# A nanobody interface with a DUF4406 domain protein

The target was a DUF4406 domain-containing protein from Oscillospiraceae.

Target sequence: MKIYIAGKITGDPNYKSKFNAAHLSIVYQYDVPINPALLPAGLSKADYARICFAMIDTADKVMFLPDWQESPGARLEMEYCLYTGKDIEILPVIPEV

Starting nanobody: QVQLVESGGGLVQAGGSLRLSCAASGFTSRISFMAWYRQAPGKEREWVAAISARNGNAKYADSVKGRFTISRDNAKNTVYLQMNSLKPEDTAVYYCYVDSSRDYWGQGTQVTVSA

The target site comprised helical residues, including W68, Q69, R75, M78, E79, L82 and Y83, a loop through G85 and D87, and a strand carrying I88 and I90. Numbering is sequential along each chain, not an antibody scheme, and all mutations were in the nanobody. All structures and binding outcomes were predicted in silico rather than measured. Each mutant was made from and compared with the reference, the best design up to that point.

## CDR3 and CDR2 along the helical face

The first mutation was D to M at position 99 in CDR3, where aspartate formed a salt bridge with target R75. Predicted binding went down. No reliable pose emerged, possibly because the charge pair was lost.

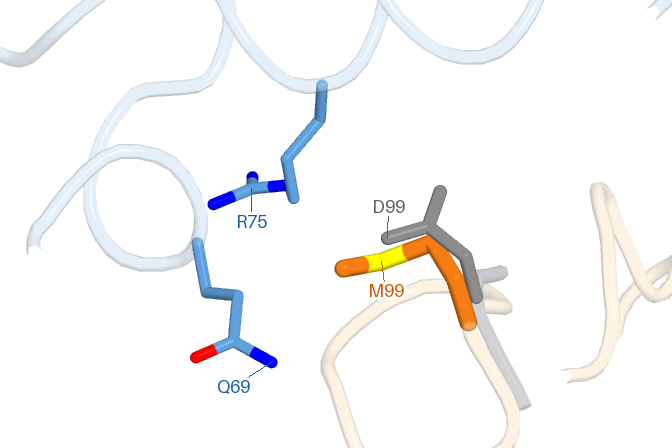
D to M at position 99 near target Q69 and R75, with the old side chain gray, the new one orange and target residues blue. In every panel, a dashed line is a polar contact in that particular model; the text counts only contacts that most of the models share.

The next mutant combined D to M at position 99 with R to V at position 54 in CDR2, where arginine lay against target Y83. The pair seemed favorable to predicted binding and became the reference. V54 still touched Y83, while M99 packed against target W68, R75 and E79. Valine evidently helped alongside methionine, although its contacts did not show why.

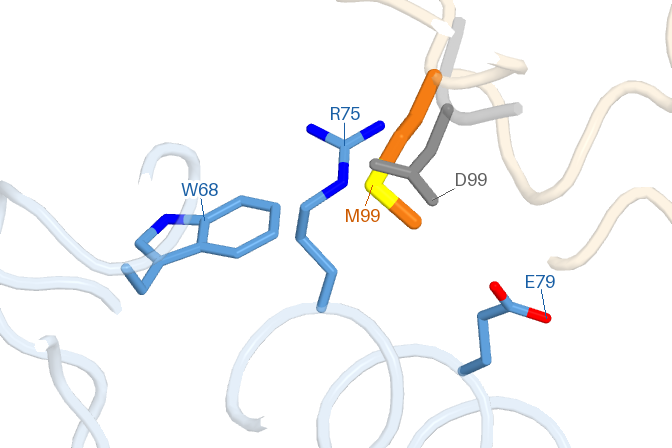
D to M at position 99, with target W68, R75 and E79.

S to R at position 52 replaced a CDR2 serine resting on target L82. With this mutation, recognition of the target was expected to deteriorate sharply. The model could not place the mutant confidently; a long, charged side chain probably fitted poorly against leucine.

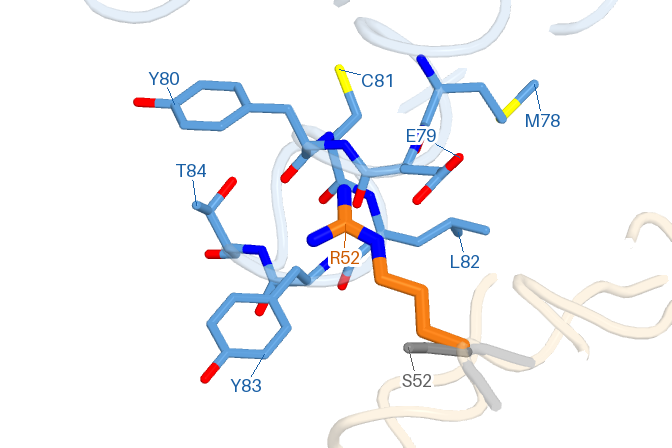
S to R at position 52, overlaid on the earlier pose near target E79, L82 and Y83.

## CDR1 and CDR3 around target W68 and E79

F to Y at position 33 altered a CDR1 ring contacting target W68, M78 and L82. Mutant and reference were predicted to bind about equally, so phenylalanine stayed. Tyrosine kept those contacts, its hydroxyl apparently adding nothing, while nanobody Y97 lost its hydrogen bond to target Q69.

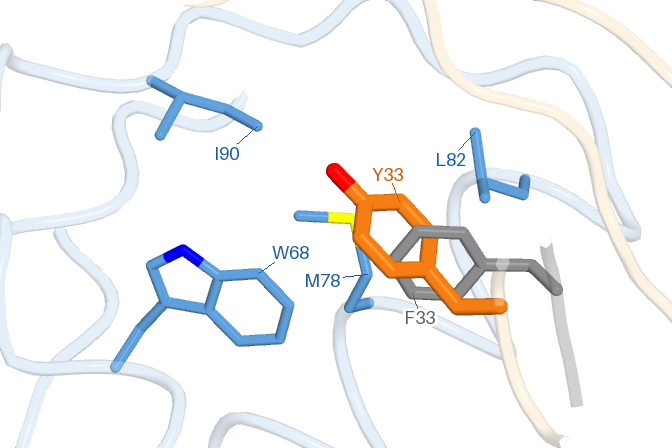
F to Y at position 33, with target W68, M78, L82 and I90.

Y to L at position 97 removed the CDR3 tyrosine that packed against and hydrogen-bonded to target Q69. The computed verdict was favorable, and leucine was carried forward. L97 lay against target W68, and nanobody F33 regained contact with target E79. Nonpolar packing on the tryptophan may have outweighed the hydrogen bonds lost here and at nanobody S32 and S100.

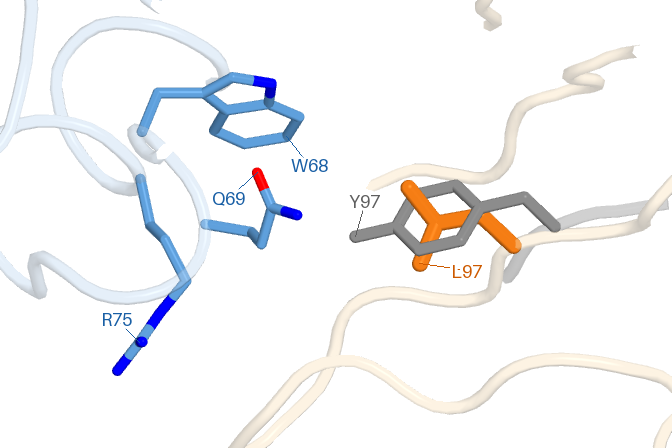
Y to L at position 97, with target W68, Q69 and R75.

S to R at position 32 changed a CDR1 serine touching target E79. Modelled binding improved, and arginine was retained. Its new salt bridge with E79 likely outweighed any repulsion from nearby target R75.

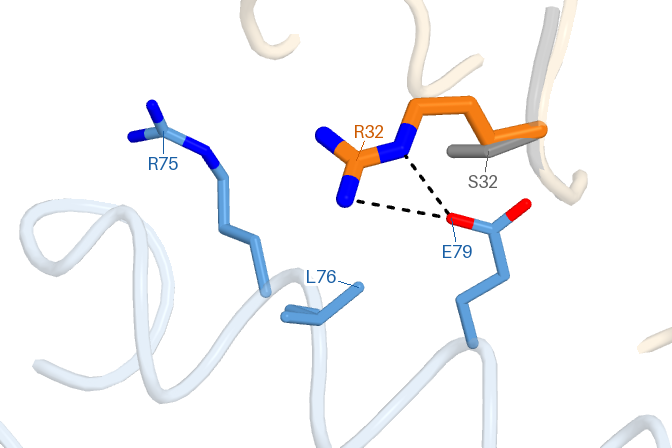
S to R at position 32, with target R75, L76 and E79.

S to D at position 101 affected a CDR3 residue that only grazed target R75. Predicted binding went up, making this mutant the reference. Aspartate remained just as peripheral, though nanobody D103 now reached target Q69. Long-range attraction to R75 or a loop adjustment was possible, but direct contacts at position 101 did not explain the gain.

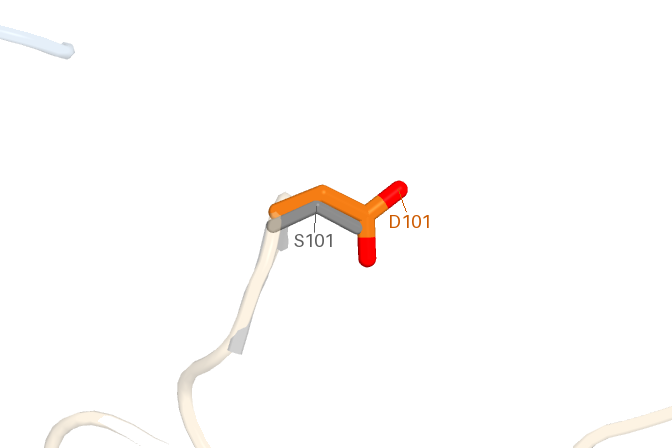
S to D at position 101, with no target residue close enough to be drawn.

## Contacts with target Y83, W68 and Q69

V to H at position 54 replaced the valine against target Y83. The mutation seemed inconsequential for predicted binding and was not kept. Histidine preserved that contact and hydrogen-bonded to target E79, perhaps gaining only what it paid to shed water.

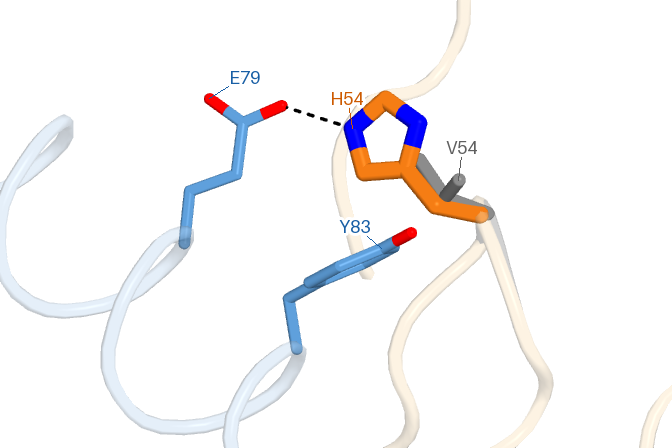
V to H at position 54, with target E79 and Y83.

L to Y at position 97 restored the original residue in place of the leucine on target W68. Recognition was expected to deteriorate, so leucine remained. Tyrosine also touched W68, but a hydrogen bond from nanobody framework Y37 to W68 disappeared, suggesting that the larger ring disturbed the local fit.

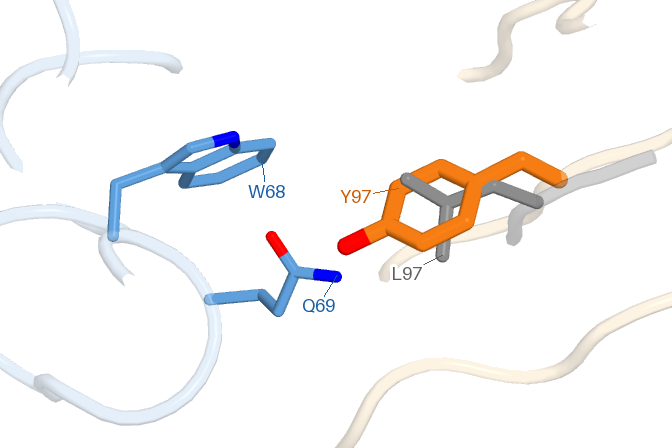
L to Y at position 97, with target W68 and Q69.

N to V at position 55 removed a CDR2 asparagine that packed on target Y83 and hydrogen-bonded to its backbone. The mutant was predicted to bind more weakly than the reference. Valine kept the packing but could not supply the hydrogen bond, the likely cost.

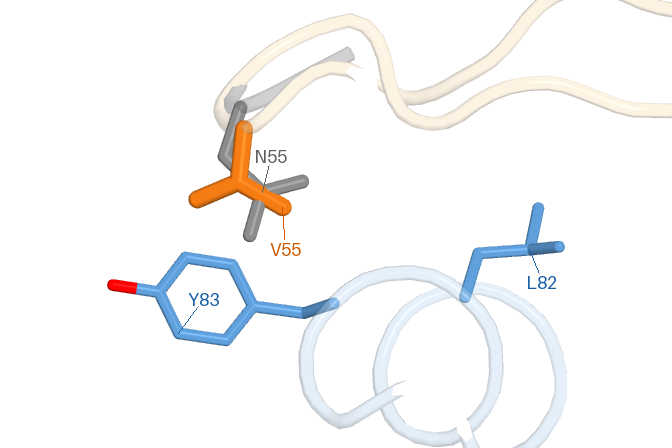
N to V at position 55, with target L82 and Y83.

N to I at position 55 replaced the same asparagine at target Y83. The computed verdict was strongly unfavorable. No dependable pose was found; isoleucine likewise lacks a polar group, and its extra bulk may have compounded the loss.

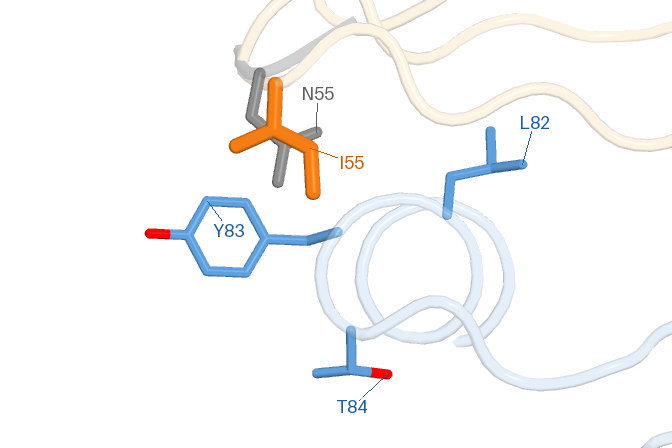
N to I at position 55, with target L82, Y83 and T84.

D to P at position 103 changed the CDR3 aspartate lying against target Q69. Modelled binding improved, and proline joined the reference. The contacts were unchanged, so any explanation was tentative: proline may have stiffened the loop or removed an unhelpful charge.

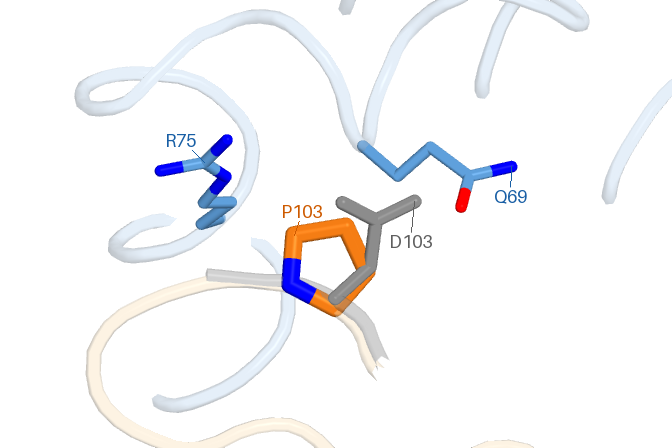
D to P at position 103, with target Q69 and R75.

## CDR2 at the helix end and CDR3 at target W68

N to H at position 57 replaced a CDR2 asparagine hydrogen-bonded to the backbone of target L82 and Y83. Predicted binding fell steeply. The pose became uncertain, plausibly because a ring could not reproduce the amide's bonding geometry.

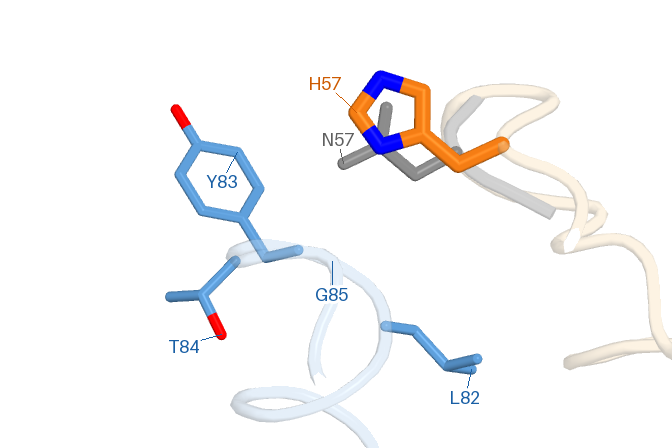
N to H at position 57, with target L82, Y83, T84 and G85.

S to G at position 52 was paired with V to W at position 54, where the old residues contacted target L82 and Y83, respectively. The combination seemed unfavorable to predicted binding and was dropped. Glycine scarcely reached L82, while tryptophan lay on Y83 and hydrogen-bonded to target E79. Lost packing, backbone flexibility or added bulk could each have contributed.

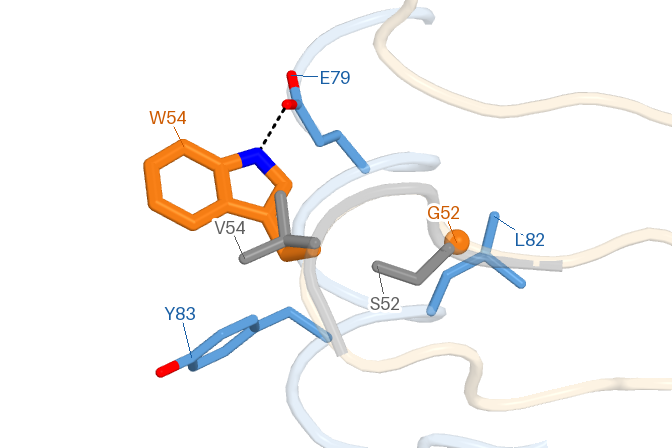
V to W at position 54 and S to G at position 52, with target E79, L82 and Y83.

L to V at position 97 shortened the side chain against target W68. Recognition was expected to deteriorate greatly. No credible pose remained, perhaps because valine could not reach the tryptophan.

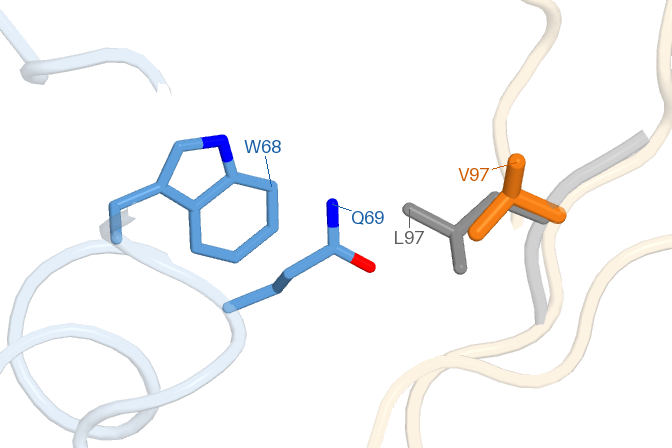
L to V at position 97, overlaid on the earlier pose near target W68 and Q69.

N to V at position 55 was combined with M to W at position 99, replacing the asparagine bonded to target Y83 and the methionine against target W68 and R75. The mutant was predicted to bind far more weakly than the reference. It lacked a reliable pose. Valine alone had cost less in an earlier reference, hinting that tryptophan added crowding, although it was never tested alone.

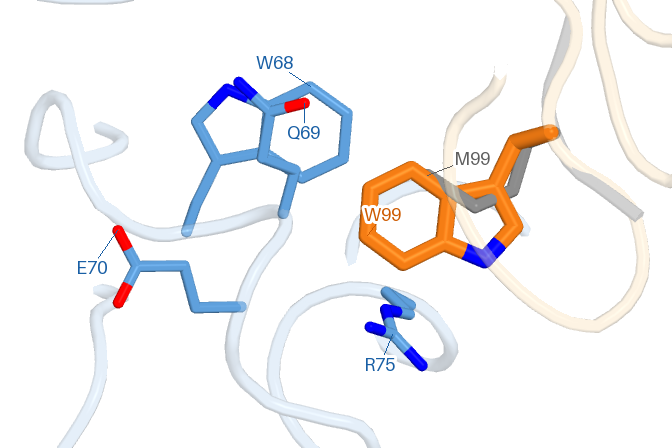
M to W at position 99, overlaid on the earlier pose near target W68, Q69, E70 and R75.

K to T at position 59 accompanied M to V at position 99. The CDR2 lysine had touched target L82, G85 and I88, hydrogen-bonded to the G85 backbone and formed a salt bridge with D87; the methionine had contacted target W68 and R75. The computed verdict was neutral, and the reference stood. Threonine touched only I88 and valine merely brushed R75, while nanobody P103 gained packing on R75. The contacts did not explain why so many losses were tolerated.

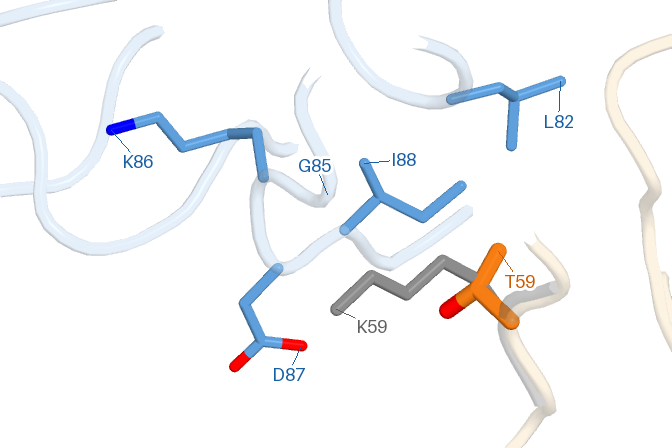
K to T at position 59, with target L82, G85, K86, D87 and I88.

## The complete interface

The best design carried S to R at position 32, R to V at position 54, Y to L at position 97, D to M at position 99, S to D at position 101 and D to P at position 103. Its modelled interface was confident, and its predicted binding far exceeded that of the starting nanobody.

Final nanobody: QVQLVESGGGLVQAGGSLRLSCAASGFTSRIRFMAWYRQAPGKEREWVAAISAVNGNAKYADSVKGRFTISRDNAKNTVYLQMNSLKPEDTAVYYCLVMSDRPYWGQGTQVTVSA

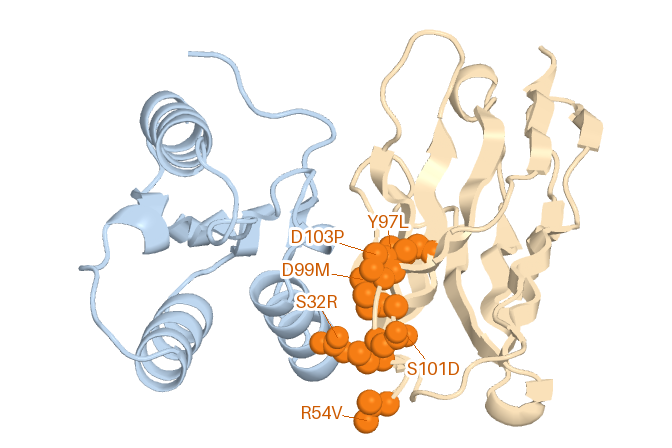
The final complex, with the target pale blue, the nanobody pale orange and side chains differing from the start as orange spheres.

The predictions favored nonpolar cover for target W68, M78 and L82, supplied by nanobody F33, L97 and M99, with leucine preferred to both tyrosine and valine at position 97. They favored positive charge near target E79, where R32 joined the untested R30, and asparagines at positions 55 and 57 to hydrogen-bond to the backbone at the helix end. At the CDR3 edge, D101 and P103 were preferred for less certain reasons. Position 54 accepted valine or histidine, and the K59 salt bridge appeared dispensable in the one combination tested.

The predictions argued against arginine at position 52, branched nonpolar residues at position 55, histidine at position 57, and methionine at position 99 while arginine remained at position 54.